Minibinder design against bacterial ribosomal protein uS9

The target is the bacterial small ribosomal subunit protein uS9.

Target sequence: MSNVTAVGRRKNATARVILSKGKGQITVNGQAIDRYFDRDVSVMIAMQPLELTETTSQFDIAARCDGGGKSGQAGALRHGIARALNAMDAESYRSALKSAGLLTRDSRMVERKKYGQPGARKRYQFSKR

Starting binder sequence: MSEEEKEEINDELDGIHIVLFTMLDILEARVKAGEGDQEELKRMIRIVKSLTRIVHRMQRALD

The predicted pose of the binder on its target:
């Protein structure tokens, strides 16, 4: 029985996601996702990677969320599910997930490539040492 | 610290989160089942939850 474990993060929230083949059951902290999140929009946000890849009924997800508020946890869960799908079958899912921006953490660090570690591409000093 | 070093450390901290959350799942299942010393289980849960908050703070400090 193979499953995939991934971690998603959003601001102060962390989600650990265990993805396995199943019937589409999603639990968060031991509760059904629609019972754990009071707001329907949070459930919709968390499920976006599954809907984008049309895999909602193919996988069971057991998640544990900690930190932040429920809104941040929904984003962390979305990120964790996307990473788990990518780890399970990148050839099937990576292109769609990456195009929608679901594989990167949605934070004020979003522009990593623009001011990232290779500023003018590697900062030369790293390469020349 | 380089972005490569930060990513490597965050990957290790993600691994620690996975272990700690797995321990919480196991401990909470035993509490629900009434198995074992309930006070010791609840003490272990408190310890593991404290560790998850420490790991979270470390990851935030890297961001």
């Amino acid at each position: 029985m193979s499953n995939v474990t991934a971690v998603g993060r959003r601001k102060n929230a962390t989600a650990r996601v265990i993805l396995s083949k199943g019937k589409g059951q999603i639990t968060v902290n031991g509760q059904a996702i629609d019972r754990y999140f009071d707001r329907d929009v949070s459930v919709m946000i968390a499920m976006q990677p599954l809907e984008l890849t049309e895999t909602t009924s193919q996988f069971d997800i057991a998640a544990r969320c900690d930190g932040g508020g429920k809104s941040g946890q929904a984003g962390a869960l979305r990120h964790g599910i996307a990473r788990a799908l990518n780890a399970m079958d990148a050839e099937s899912y990576r292109s769609a997930l990456k195009s929608a921006g679901l594989l990167t953490r949605d934070s004020r660090m979003v522009e990593r490539k623009k001011y990232g570690q290779p500023g003018a591409r590697k900062r030369y000093q790293f390469s020349k040492r | 610290m380089s972005e490569e070093e930060k990513e490597e450390i965050n990957d290790e901290l993600d691994g620690i989160h996975i272990v700690l959350f797995t321990m919480l799942d196991i401990l909470e299942a035993r509490v629900k089942a009434g198995e074992g010393d309930q006070e010791e289980l609840k003490r272990m849960i408190r310890i593991v939850k404290s560790l998850t908050r420490i790991v979270h703070r470390m990851q935030r400090a890297l961001d």

All structures here are computed, and every effect on binding is a prediction drawn from them rather than a measurement.

Round 1 puts serine in place of Asn10, in the binder's first helix. The parent, meaning the best design so far, is the starting sequence, which has no reliable placement on the target and so no contacts to assign. With serine, predicted binding holds about steady. The variant is no easier to place, and the parent stays.

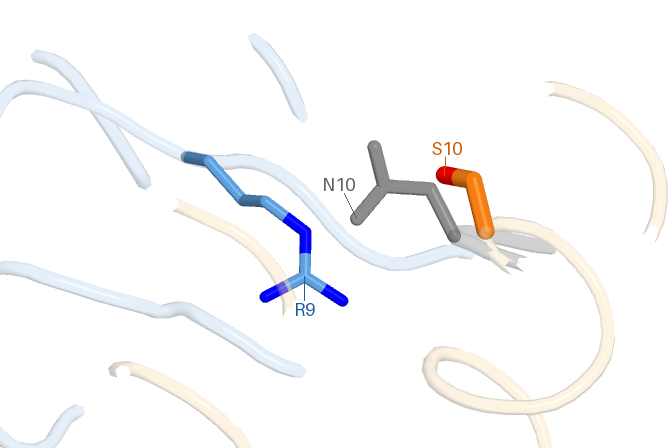
Serine in place of binder Asn10, with target Arg9; in the close-ups the old side chain is gray, the new one orange and target residues blue. The close-ups each come from a single predicted structure, whose polar contacts are dashed; the text follows the consensus of the predictions, so the two can differ.

Round 2 tries glutamate in place of Asp25, also in the first helix and without known contacts. If the binder takes on this longer acid, its engagement with the target is predicted to be impaired. The pose remains uncertain, so there are no contacts to explain the loss. Asp25 stays.

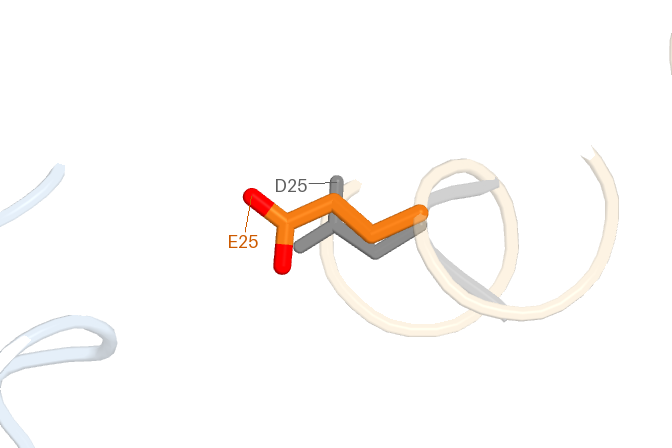
Glutamate in place of binder Asp25, with the old binder laid onto the new pose and no target residue close enough to draw.

Round 3 puts asparagine in place of His56, a second-helix residue whose partners are likewise unknown. Compared with the parent, it produces roughly equivalent predicted binding. Trading the ring for a smaller amide does not settle the binder onto the target, and the substitution is dropped.

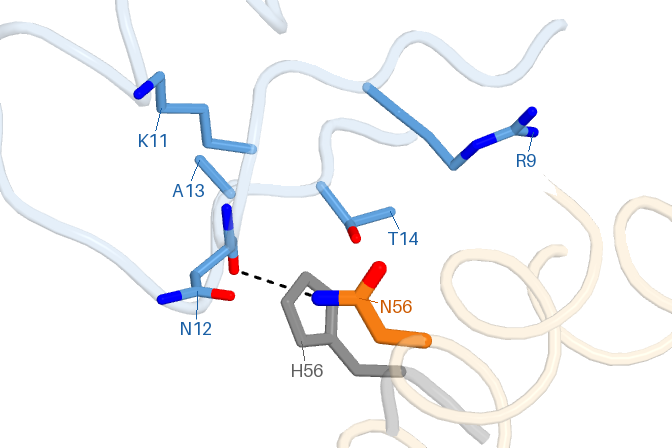
Asparagine in place of binder His56, with target Arg9, Lys11, Asn12, Ala13 and Thr14.

Round 4 tries arginine in place of Asp63, the binder's last residue, which lies beyond the second helix and has no assignable partner. The substitution makes predicted binding weaker and is not kept. The pose is still unresolved, though turning an acid into a base may be a poor match for a target so rich in arginine and lysine.

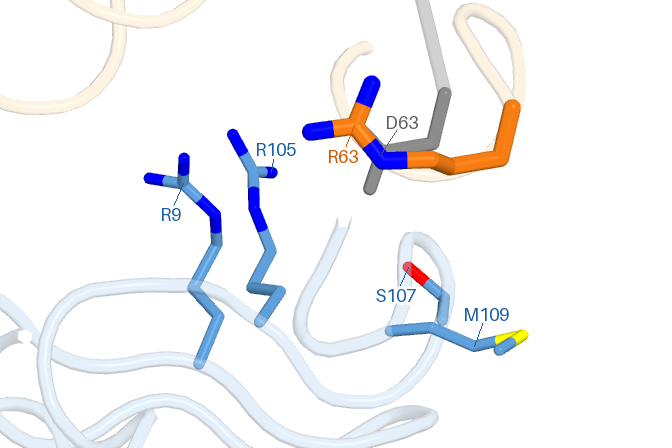
Arginine in place of binder Asp63, with target Arg9, Arg105, Ser107 and Met109.

Round 5 puts phenylalanine in place of Asn10, again with no established contacts to lose. The modelled binder is likely looser than the parent. Without a dependable pose it is unclear why a large aromatic ring fares worse here than serine, and Asn10 stays.

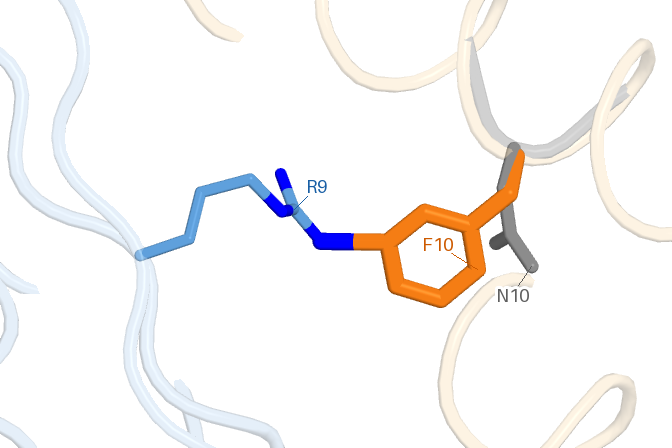
Phenylalanine in place of binder Asn10, with target Arg9 and the old binder laid onto the new pose.

Round 6 tries threonine in place of His56, on the same unplaced parent. With threonine, predicted binding improves, and the binder takes up a well-defined position. Thr56 rests against the target's loop residue Asn12 and hydrogen bonds to Thr14 on a target strand. Asparagine is also small and polar but brought no gain, so the advantage probably lies in threonine's particular shape, a hydroxyl and a methyl held close to the backbone. This variant becomes the parent.

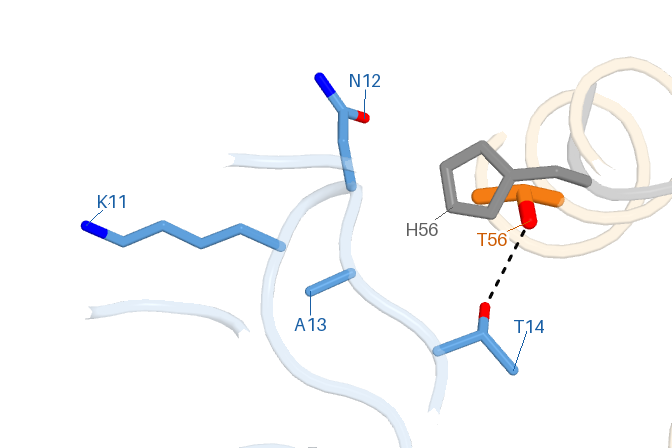
Threonine in place of binder His56, with target Lys11, Asn12, Ala13 and Thr14.

Round 7 combines alanine in place of Phe21, aspartate in place of Leu24 and tyrosine in place of Arg53. In the first helix, Phe21 lies across target Thr14, Ala15, Arg16, Arg64 and Asp66, and Leu24 leans on Arg64. In the second, Arg53 forms a salt bridge with target Asp66. If the binder takes on these substitutions, its engagement is expected to be severely impaired. The defined pose is lost. Removing nonpolar surface and a charge pair together is a plausible cause, but the blame cannot be divided, and the parent stays.

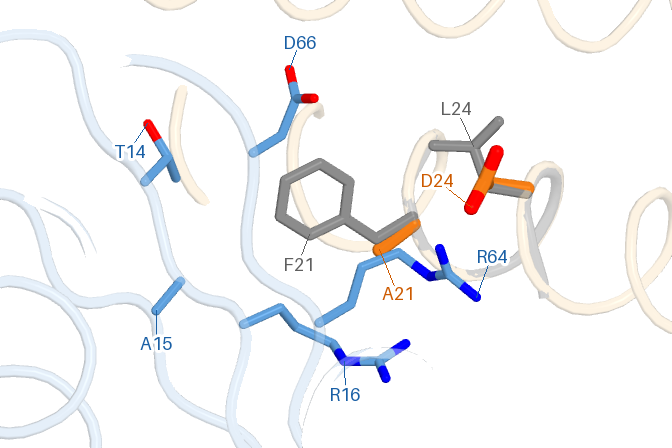
Alanine in place of binder Phe21 and aspartate in place of Leu24, laid onto the earlier design's pose, with target Thr14, Ala15, Arg16, Arg64 and Asp66.

Round 8 puts valine in place of Ile18, a first-helix residue that sits against Thr5 and Val7 on a target strand. Compared with the parent, valine produces about equivalent predicted binding. The shorter side chain keeps Thr5 but no longer reaches Val7, while binder Thr52 shifts from simple contact with target Asp66 to a hydrogen bond. The site seems to tolerate a slightly smaller hydrophobic residue. Ile18 is retained.

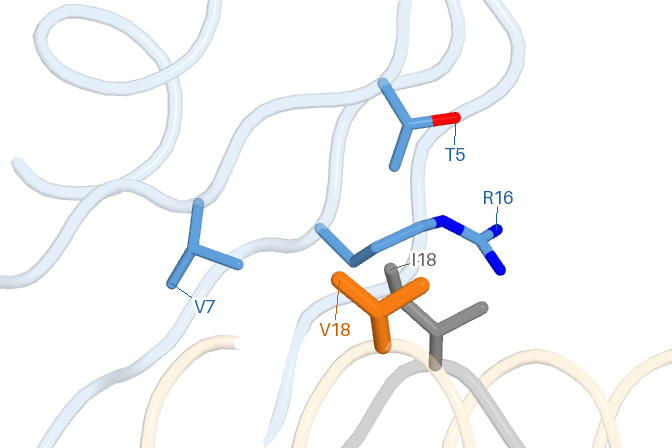
Valine in place of binder Ile18, with target Thr5, Val7 and Arg16.

Round 9 brings lysine in place of Glu12 and leucine in place of His17 in the first helix, and valine in place of Thr52 in the second. Glu12 has no consistent partner, His17 touches target Thr14, and Thr52 touches target Asp66. Together the substitutions make predicted binding much stronger. Leu17 reaches target Val7 as well as Thr14, Val52 keeps the Asp66 contact, and Lys12 has no regular partner either. Elsewhere in the binder, Arg60 gains contact with target Asn12 and Leu24 loses Arg64. Leucine plausibly suits the methyl-bearing Val7 and Thr14 better than a polar ring does, but no substitution is tested alone, so the credit belongs to the set. All are carried into the new parent.

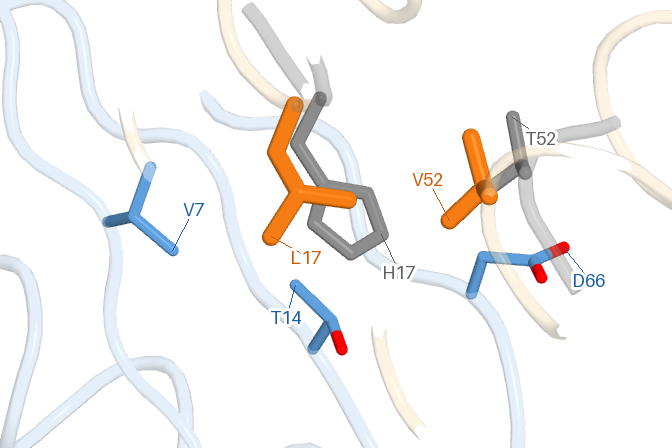
Leucine in place of binder His17 and valine in place of Thr52, with target Val7, Thr14 and Asp66.

Round 10 tries glutamine in place of Phe21, whose ring covers target Thr14, Arg16, Arg64 and Asp66. The modelled binder is likely far looser than the parent, and it can no longer be placed reliably. Although these target residues are polar, the carbon portions of their side chains can form a bed for a flat ring, which a flexible amide probably cannot fill. Phe21 stays.

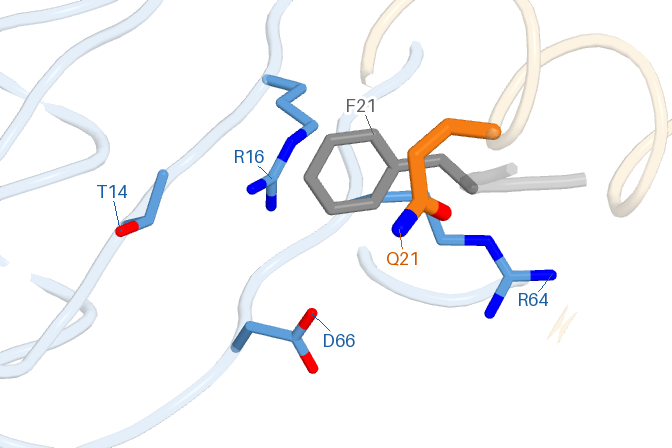
Glutamine in place of binder Phe21, with target Thr14, Arg16, Arg64 and Asp66.

Round 11 puts isoleucine in place of Val19, a first-helix residue with no sustained target contact. With isoleucine, predicted binding stays about level. Ile19 also stays clear of the target, which probably explains the indifference, although binder Leu24 regains its contact with target Arg64. The parent is unchanged.

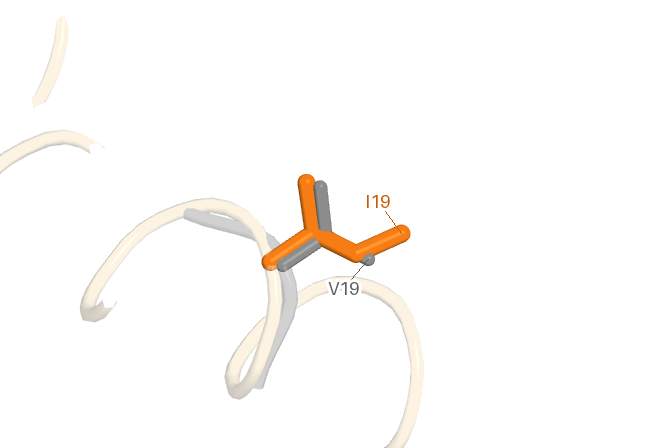
Isoleucine in place of binder Val19, with no target residue close enough to draw.

Round 12 tries methionine in place of Arg53, the salt-bridge partner of target Asp66. If the binder takes on methionine, its engagement is predicted to be greatly impaired. Met53 makes no lasting contact with the target. Methionine offers much of arginine's length but none of its charge, which suggests that the pairing with Asp66 is what matters. Arg53 stays.

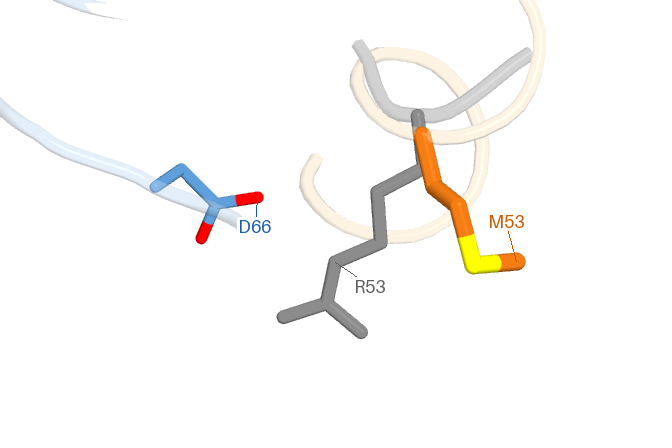
Methionine in place of binder Arg53, with target Asp66.

Round 13 combines valine in place of Leu17, tyrosine in place of Phe21 and glutamate in place of Asp25. Leu17 touches target Val7 and Thr14, Phe21 covers Thr14, Arg16, Arg64 and Asp66, and Asp25 forms salt bridges with Arg16 and Arg64. Compared with the parent, the set produces far looser predicted binding, with no trustworthy pose. Each change is chemically modest, but a shorter branch, an added hydroxyl or a longer acid could each upset a close fit. Only glutamate has been tried alone, when it also lowered predicted binding in the starting design. The set is discarded.

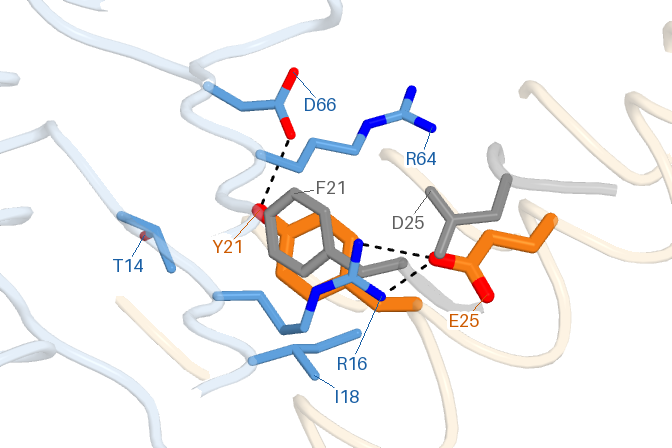
Tyrosine in place of binder Phe21 and glutamate in place of Asp25, with target Thr14, Arg16, Ile18, Arg64 and Asp66.

Round 14 brings leucine in place of Asn10, threonine in place of Ile18 and asparagine in place of Lys49. Asn10 has no regular partner, Ile18 rests on target Thr5 and Val7, and Lys49, in the second helix, only grazes target Asp66. The combination makes predicted binding much weaker and leaves the binder's position uncertain. Since valine was tolerated at position 18, the polarity of the similarly sized threonine is one suspect, but the other substitutions may contribute. None is kept.

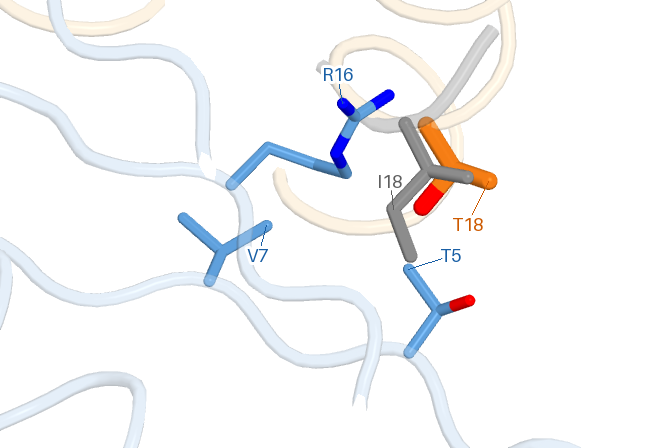
Threonine in place of binder Ile18, laid onto the earlier design's pose, with target Thr5, Val7 and Arg16.

Round 15 combines aspartate in place of Asn10, leucine in place of Asp14 and valine in place of Leu17, all in the first helix. Asn10 lacks a steady partner, Asp14 touches target Val7 and forms salt bridges with Arg9 and Arg83, and Leu17 meets Val7 and Thr14. The modelled binder is likely much looser than the parent, and its pose becomes unreliable. Leucine cannot pair with the arginines, and valine may fall short of the surface Leu17 covers, though neither effect is isolated. The parent stays.

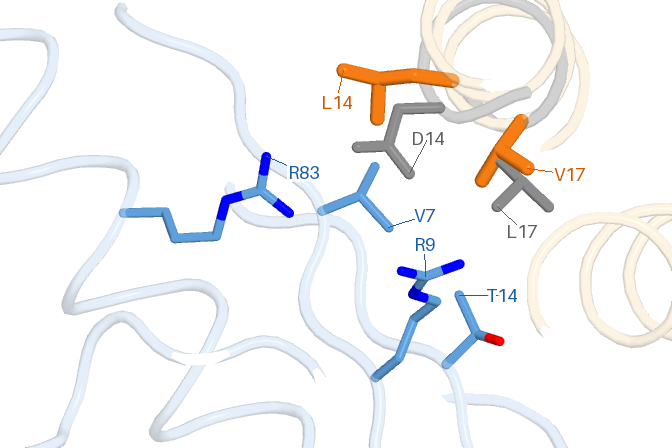
Leucine in place of binder Asp14 and valine in place of Leu17, with target Val7, Arg9, Thr14 and Arg83.

Round 16 puts methionine in place of Leu17, which lies against target Val7 and Thr14. With methionine, predicted binding weakens. Met17 touches the same residues, and binder Leu24 even regains target Arg64, so the contacts do not account for the loss. Leucine may simply fit more snugly than a flexible, unbranched chain, and it is retained.

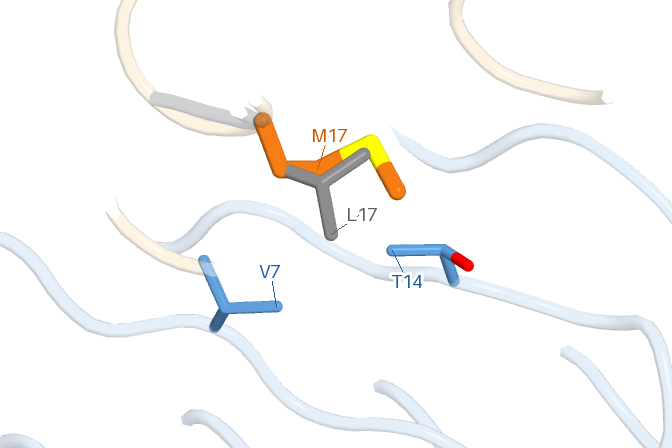
Methionine in place of binder Leu17, with target Val7 and Thr14.

Round 17 tries serine in place of Thr22, a first-helix residue that only brushes target Arg16. If the binder takes on serine, its engagement is predicted to be enhanced. Ser22 brushes Arg16 just as lightly, so the contacts offer no explanation for the benefit of losing a methyl group. The substitution is kept.

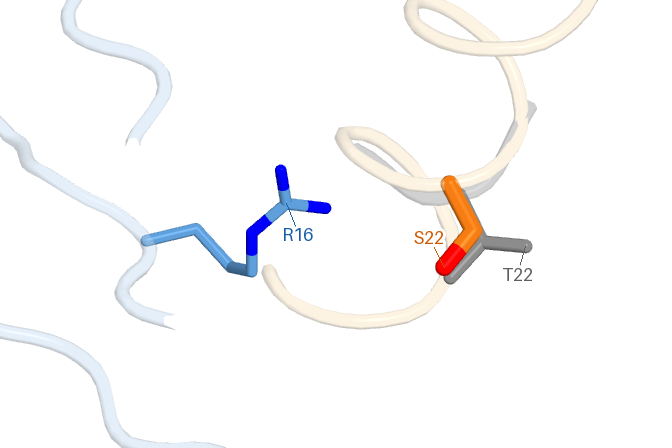
Serine in place of binder Thr22, with target Arg16.

This last variant is the best design overall, with a confidently modelled interface and far stronger predicted binding than the start. It carries Lys12, Leu17, Ser22, Val52 and Thr56.

Final binder sequence: MSEEEKEEINDKLDGILIVLFSMLDILEARVKAGEGDQEELKRMIRIVKSLVRIVTRMQRALD

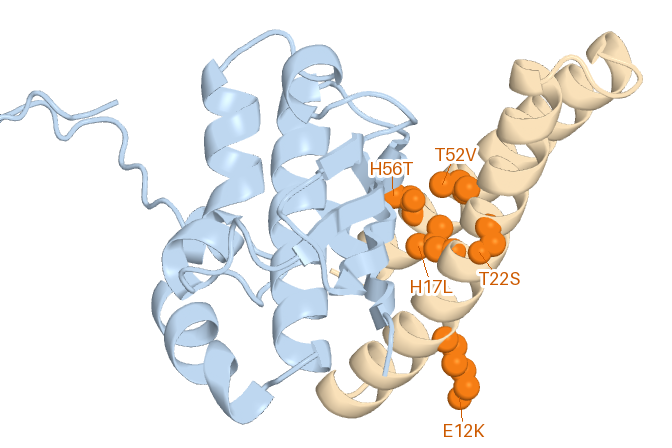
The whole final complex, with the target pale blue, the binder pale orange and the side chains that differ from the start as orange spheres.

The predictions favor a binder whose first helix lays hydrophobic side chains across the target's strands, with an acid on either side. Phe21 covers target Thr14, Arg16, Arg64 and Asp66, and Leu24 adds a contact with Arg64 that comes and goes between variants. Leucine is preferred at position 17, over target Val7 and Thr14, while either isoleucine or valine serves at 18, by Thr5. In the final model, binder Asp14 pairs with target Arg83 and Arg105, Asn10 touches Arg105, and Asp25 pairs with Arg16 and Arg64.

On the second helix, the predictions favor a positive charge at 53 to meet target Asp66 and threonine at 56 to hydrogen bond with Thr14. At the binder's end, Gln59 touches target Arg9, Arg60 touches Lys11 and hydrogen bonds to Asn12, and Asp63 forms a salt bridge with Arg9.

Single substitutions argue against glutamine at 21, methionine at 17 or 53 and, in the starting design, phenylalanine at 10, glutamate at 25 and arginine at 63. Valine at 17, threonine at 18 and loss of the acid at 14 are suspect only as members of unfavorable sets. Position 19 accepts isoleucine with little predicted effect, and serine is favored over threonine at 22 for reasons the modelled contacts leave open.